What a nanobody needs to bind a Paenibacillus DUF2508 protein

The surface this nanobody covers is a helical face of the DUF2508 domain-containing protein from Paenibacillus sp. IHBB 10380. Aromatic and aliphatic side chains lie exposed there, with glutamates, lysine and arginine around them. All structures and binding effects here come from computation, not experiment.

Target sequence: MKKTWNSWFKKELEEERAEKRSLYTEVLRARARWEEAVMYFEEASGVEEIDYAIHMLEAAEIKYQMYLKQAKKIGLDRSQIYDVEESAV

Starting nanobody: QVQLQESGGGSVQAGGSLKLSCAASGRPLMVYAVGWFRQAPGQDREFVATIRILGGTYYADSVKGRFTISRDNAKNTGYLQMNSLKPEDTAVYYCAAGYAGDHDDEKDYQYWGQGTQVTVSS

Folding the sequences together gives this model.
Amino acid sequence: MKKTWNSWFKKELEEERAEKRSLYTEVLRARARWEEAVMYFEEASGVEEIDYAIHMLEAAEIKYQMYLKQAKKIGLDRSQIYDVEESAV
Amino acid sequence: QVQLQESGGGSVQAGGSLKLSCAASGRPLMVYAVGWFRQAPGQDREFVATIRILGGTYYADSVKGRFTISRDNAKNTGYLQMNSLKPEDTAVYYCAAGYAGDHDDEKDYQYWGQGTQVTVSS
Repeated sequence: MKKTWNSWFKKELEEERAEKRSLYTEVLRARARWEEAVMYFEEASGVEEIDYAIHMLEAAEIKYQMYLKQAKKIGLDRSQIYDVEESAV
Repeated sequence: QVQLQESGGGSVQAGGSLKLSCAASGRPLMVYAVGWFRQAPGQDREFVATIRILGGTYYADSVKGRFTISRDNAKNTGYLQMNSLKPEDTAVYYCAAGYAGDHDDEKDYQYWGQGTQVTVSS
């Protein structure tokens, strides 16, 4: 009984840690996609490439906001998001 | 990299208006969220307003209805129109830009201007 109860708590903690790690990765990836969209915009020429670049920027901003909102919802620490010493991707 | 330069600060009587400008160079400002923050003496820097790439705007409750954020992508310049100014609005105002997913968190903004003083007297 004790081992089953302790196993359940340990599993719950592991699942919470995995969810936070996955979300942290998605936040970092979304920020990187926004940076990529900026680089694409700077190299774009002509109406069609500029239009595409603007859509890339808008989508990247929305995606980054979406994952930050989810991070806030589960209590992910913002300092973990801004720590850039190691790549998460 | 982008460099930001604020201008348009100054002294004004309560009830007056000022328009701040944030001229950008090095990169198009339109690729970022653009925000304004302010810091009064002895206080932490606080959020004022943000305009997003899609054009959505967000304001601190203390300035909502009195301040309007905008930008002109052709001039590579952001603006903060400040109406009905109060002595409590006295602060150094900073323009900021960056990958701001959380629009009211200064840590989300990578690029900052030097600040411009706004003084509102009774």

Residues are numbered sequentially along each chain, not by an antibody scheme. The nanobody's CDR1 loop lies against target W34, V38 and F41, CDR2 against target E61 and its neighbours, and CDR3 reaches from target W34 to K72, R78 and Y82. Every mutation is in the nanobody. Each mutant is built from and compared with the incumbent, the best design so far.

1. What effect do M30S and K107S have on binding? Predicted binding suffers badly. M30 in CDR1 rests against target F41 and I54, and K107 in CDR3 against target Y82. The mutant has no reliable pose. Serine is probably too short and polar to replace methionine's hydrophobic contact, though either mutation could be responsible.

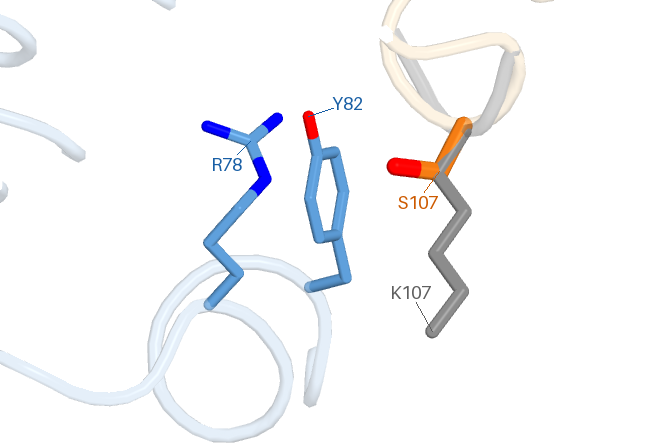
K107S near target R78 and Y82, overlaid on the earlier pose, with the old side chain gray, the new one orange and target residues blue. The close-ups each come from a single predicted structure, whose polar contacts are dashed; a bond that most other predictions lack is treated as absent in the text.

2. How do R52D and G101Y affect the thermodynamic favourability of binding? It drops sharply in the prediction. R52 in CDR2 forms a salt bridge with target E61 and a hydrogen bond with Q65, while G101 in CDR3 grazes target Y64, Q65 and L68. No dependable complex emerges. Aspartate may repel that glutamate, and tyrosine may not fit where glycine sits.

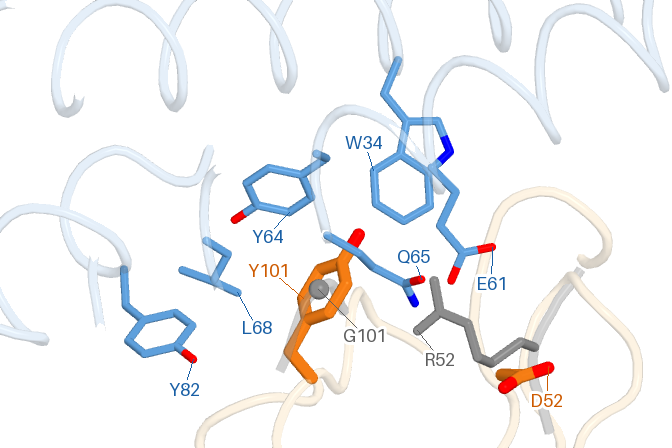
G101Y and R52D with target E61, Y64, Q65 and L68.

3. Do R52H and G101H leave the nanobody binding better or worse than the incumbent? Much worse, as modelled. Mostly neutral histidine is unlikely to reproduce arginine's salt bridge to target E61, and a ring again replaces glycine. With the pose uncertain, the two effects cannot be separated.

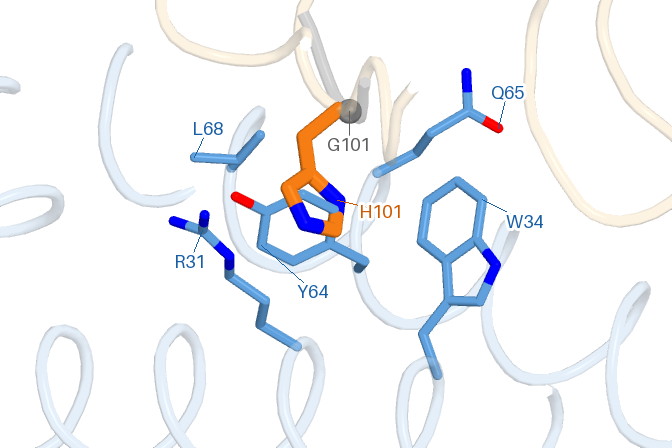
G101H, overlaid on the earlier pose, near target Y64, Q65 and L68.

4. Will D108I and Q110E, both in CDR3, let the nanobody engage the target more strongly? No, less strongly, by prediction. I108 still touches target Y82 but loses aspartate's hydrogen bond to it and the salt bridge to target R78. Position 110 goes from brushing target R31 to forming a salt bridge with it. Elsewhere, nanobody Y32 and Y99 gain contacts, but I53 slips off target W34 and L57. The gains apparently do not cover the losses.

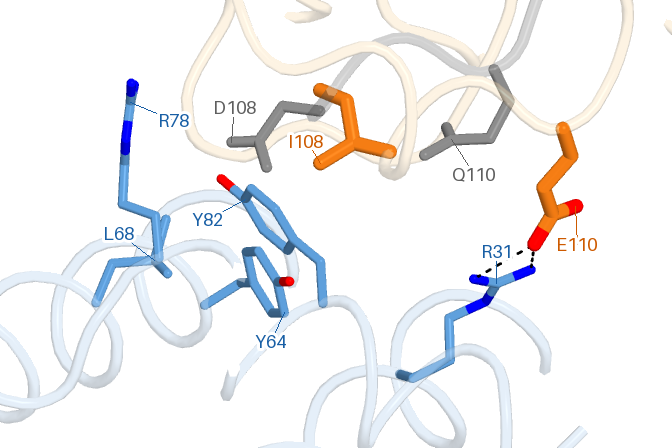
D108I and Q110E with target R31, R78 and Y82.

5. Is the V31T, D102S mutant a stronger or a weaker binder? A far weaker one is predicted, and its placement is unresolved. V31 in CDR1 nestles among target V38, F41 and L57, its backbone hydrogen-bonded to W34. Threonine would bring a hydroxyl into that greasy patch. In CDR3, serine cannot keep D102's salt bridges to target K72 and R78. Either change could be costly.

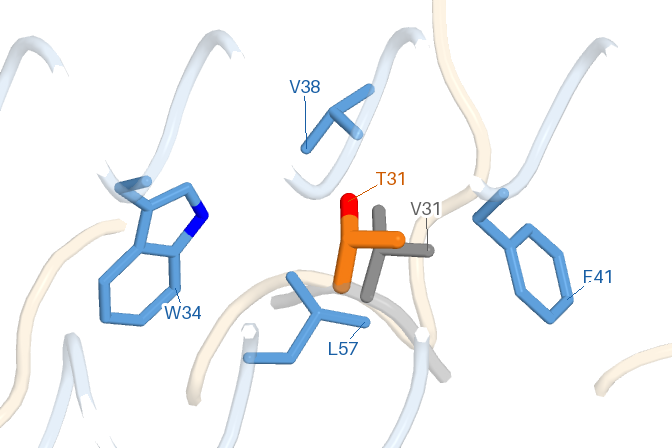
V31T among target W34, V38, F41 and L57.

6. How do Y99G and D108E change binding? They erode predicted binding. Glycine removes the CDR3 ring that covers target W34, E35 and V38, and may loosen the loop. Glutamate keeps the charge of D108, the partner of target R78, on a longer arm. No pose is trustworthy enough to show where it goes.

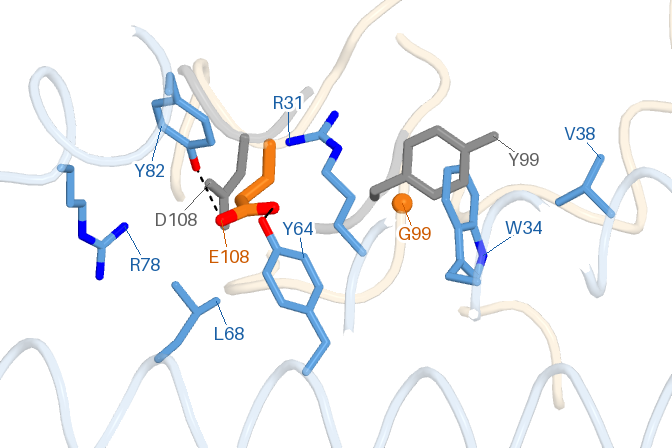
D108E and Y99G with target W34, V38, R78 and Y82.

7. What is the effect of R52Y with D108E? Predicted binding improves. Y52 lies against target E61 and Q65 without arginine's salt bridge or hydrogen bond, so those bonds appear dispensable. E108 leaves target R78 and instead touches and hydrogen-bonds to target Y64, plausibly through its extra reach. Neither mutation can take sole credit, and both pass into the new incumbent.

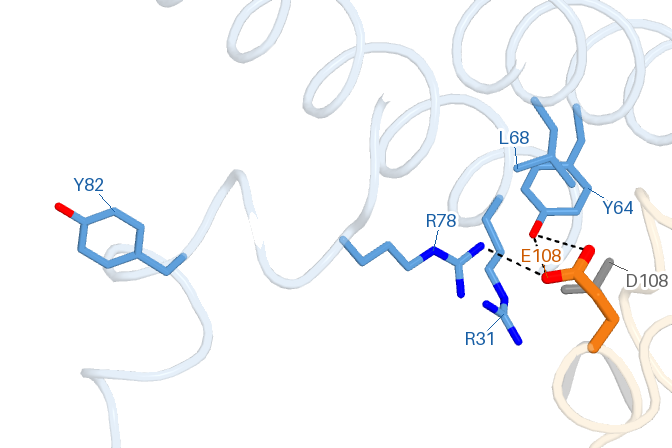
D108E with target Y64, R78 and Y82.

8. Does binding become more or less favourable with L54R and A100P? Less favourable, as computed. In CDR2, R54 keeps leucine's contacts with target E58 and I62 and its backbone hydrogen bond to E61, adding a salt bridge to E61 and a hydrogen bond to Q65. In CDR3, P100, like alanine, only skims target W34 and Y64, and now Q65 too. These contacts do not explain the decline.

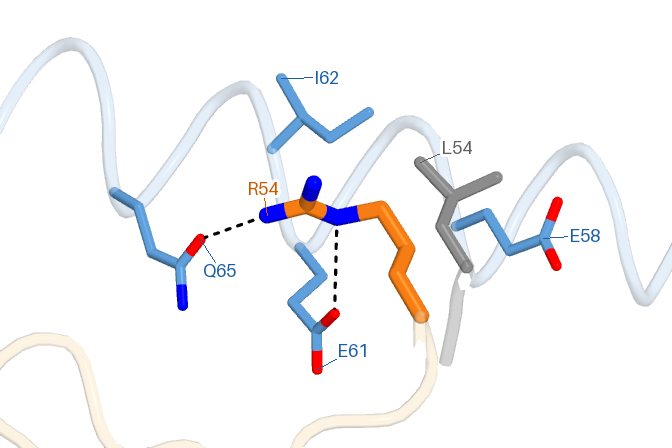
L54R with target E58, E61, I62 and Q65.

9. Is binding better or worse with Y32F, I53F and G101D? It is predicted to be far worse, with no settled pose. Y32 in CDR1 only brushes target W34, but I53 in CDR2 fits against target W34, L57 and E61, with a backbone hydrogen bond to E61. A bulkier ring there, or a charged side chain replacing G101, seems more disruptive than Y32's lost hydroxyl.

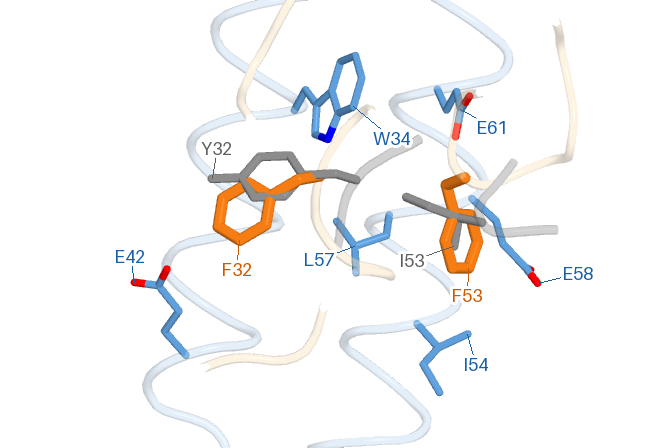
I53F and Y32F with target W34, L57, E58 and E61.

10. Will V31P, Y99K and G101K tighten the nanobody's grip? No, the modelled grip is much weaker, and no convincing pose is found. Proline constrains the backbone at position 31, which hydrogen-bonds to target W34. Lysine at 99 would put a charge beside target W34 and V38, and G101 again acquires a side chain. All are plausible causes.

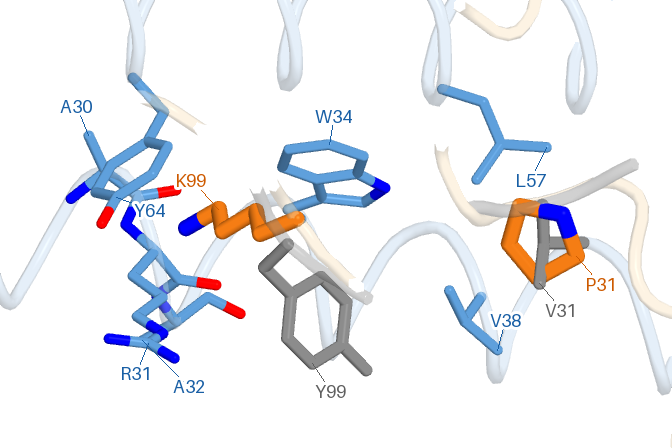
Y99K and V31P, overlaid on the earlier pose, near target R31, W34, V38 and L57.

11. Which describes the I53R, G101L mutant, stronger or weaker? Far weaker, according to the prediction, which cannot place it reliably. Arginine might seem suited to target E61, but I53 also touches the hydrophobic target W34 and L57. Leucine at 101 may crowd the loop or deny it a bend that glycine allows.

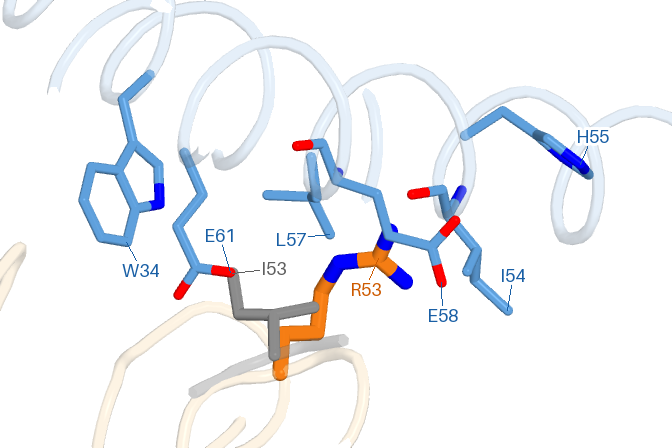
I53R, overlaid on the earlier pose, near target W34, L57, E58 and E61.

12. What do I53L and Y99G do to binding? They severely erode computed binding and leave the pose in doubt. Leucine keeps isoleucine's hydrophobicity but branches differently, while glycine strips away the ring at 99. Both positions touch target W34, so its covering may be disturbed from both sides.

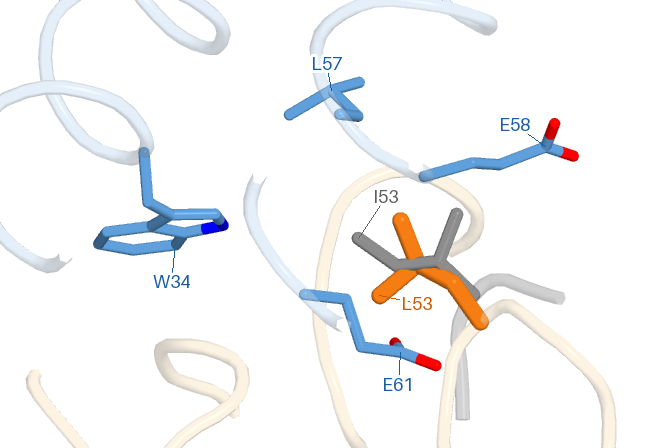
I53L with target W34, L57, E58 and E61.

13. What effect do Y52F, I53F and Y99S have? Binding suffers in the model. Lacking the hydroxyl, F52 keeps target E61 but loses Q65. F53 stays on target L57 but shifts from W34 toward I54 and E58. S99 touches target R31 and W34, giving up E35 and V38. Despite some new contacts nearby, CDR1 loosens, and V31 loses its hydrogen bond to target W34. The rearrangement may cost more than it gains.

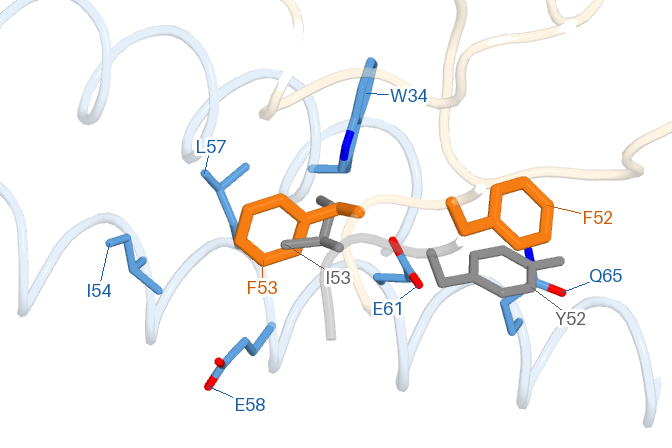
I53F and Y52F with target W34, I54, L57, E58, E61 and Q65.

14. How does the favourability of binding respond to I53N and G101N? It is predicted to fall steeply, and no credible pose remains. Asparagine puts a polar amide where isoleucine meets target W34 and L57. Every replacement of G101 so far has accompanied a large loss, which suggests glycine matters, although it never changes alone.

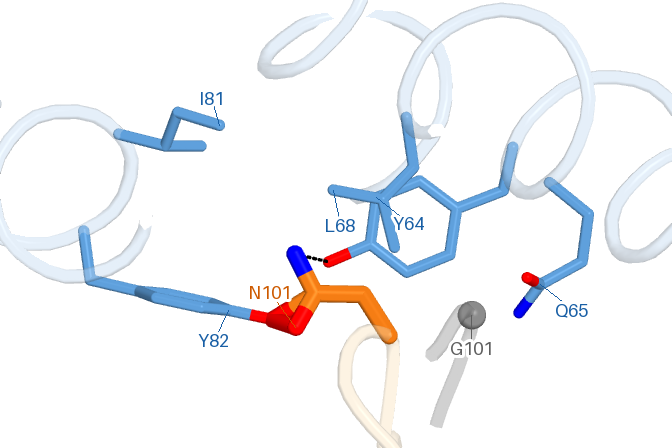
G101N near target Y64, Q65 and L68.

15. Do R27V and Y32D leave binding better or worse? Far worse, as computed. R27 in CDR1 lies on target V38 and E42 and forms a salt bridge with E42, which valine cannot do. Aspartate at 32 swaps a ring for a charge beside target W34. The pose is too uncertain to apportion blame.

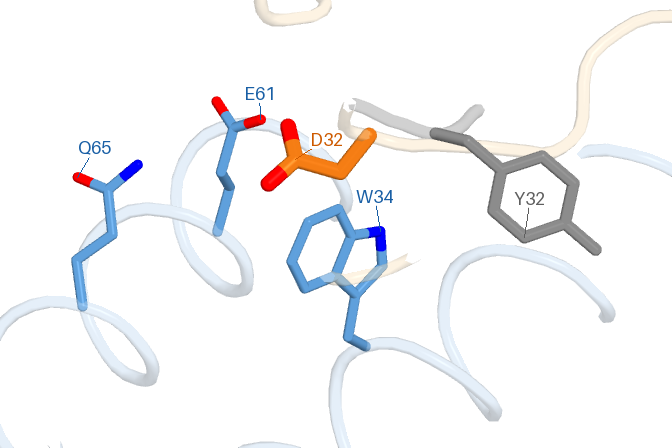
Y32D, overlaid on the earlier pose, near target W34, E61 and Q65.

16. Will L54Y and K107W let the nanobody engage more strongly? Yes, more strongly, the prediction says. Y54 retains leucine's contacts with target E58 and I62 and the backbone hydrogen bond to E61, and now also leans on E61. K107 has no lasting contact in the incumbent, whereas W107 rests on target R78, an aromatic ring being a good partner for arginine. The added surface probably helps, and the pair is carried forward.

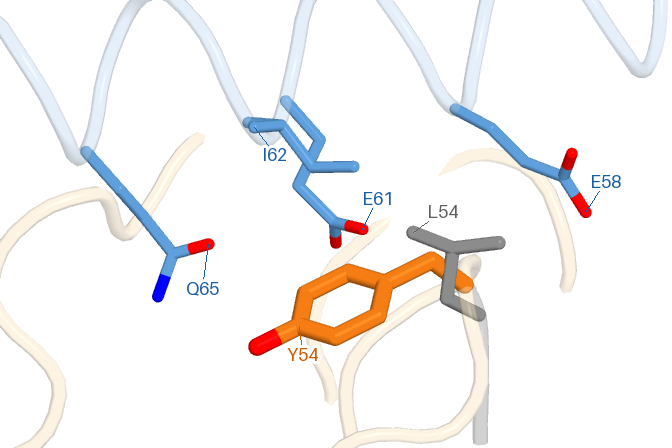
L54Y with target E58, E61, I62 and Q65.

17. Do Y54R, Y99P and A100P make a stronger or a weaker binder? A stronger one, as modelled. R54 keeps tyrosine's contacts. P99 holds target R31 and W34 but releases E35 and V38. Where alanine made only glancing contact, P100 presses on target W34, E61 and Y64, and its backbone hydrogen-bonds to Q65. Nanobody Y32 settles on target W34 as I53 leaves it, and E108 gains a salt bridge to target R31 while losing a hydrogen bond to Y82. R54 and P100 also appear in the weaker mutant 8, which lacks P99 and W107, so context seems decisive: adjacent prolines may hold CDR3 in a shape that fits. All three mutations are kept.

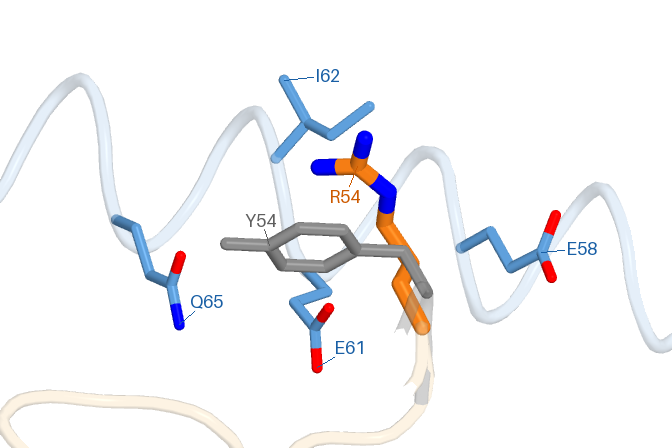
Y54R with target E58, E61, I62 and Q65.

Mutant 17 is the best design overall, with a confidently modelled interface and far better predicted binding than the start. It carries R52Y, L54R, Y99P, A100P, K107W and D108E.

Final nanobody: QVQLQESGGGSVQAGGSLKLSCAASGRPLMVYAVGWFRQAPGQDREFVATIYIRGGTYYADSVKGRFTISRDNAKNTGYLQMNSLKPEDTAVYYCAAGPPGDHDDEWEYQYWGQGTQVTVSS

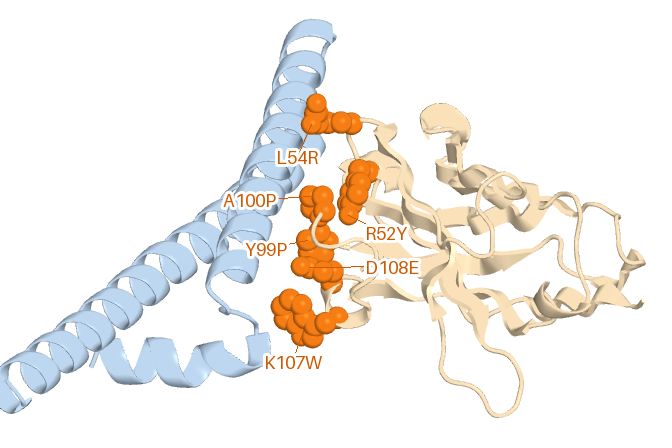
The whole final complex, with the target pale blue, the nanobody pale orange and the side chains that differ from the start as orange spheres.

What does this target want from a binder? Since mutations always come in groups, single-position preferences are inferences. In CDR1, the predictions favor hydrophobic P28, M30 and V31 over the target's V38, F41, I54 and L57 patch, an aromatic ring at 32 beside target W34, and R27 paired with target E42.

In CDR2, they favor tyrosine at 52 against target E61 and Q65, isoleucine at 53 against target L57, and backbone hydrogen bonds from 53 and 54 to target E61. Position 54 accepts tyrosine or, in a suitable context, arginine.

In CDR3, they favor paired prolines at 99 and 100 against target W34, followed by glycine. Acidic side chains at 102, 105 and 108 meet target K72, R78 and R31 respectively, with E108 also bonding to target Y64, and tryptophan at 107 lies against both target arginines.

The predictions argue against polar residues on the hydrophobic patch, replacing I53 or G101, removing the CDR3 acids, and putting glycine, serine or lysine at 99. Nor do they reward every added salt bridge: mutants 4 and 8 make new ones and still have weaker predicted binding.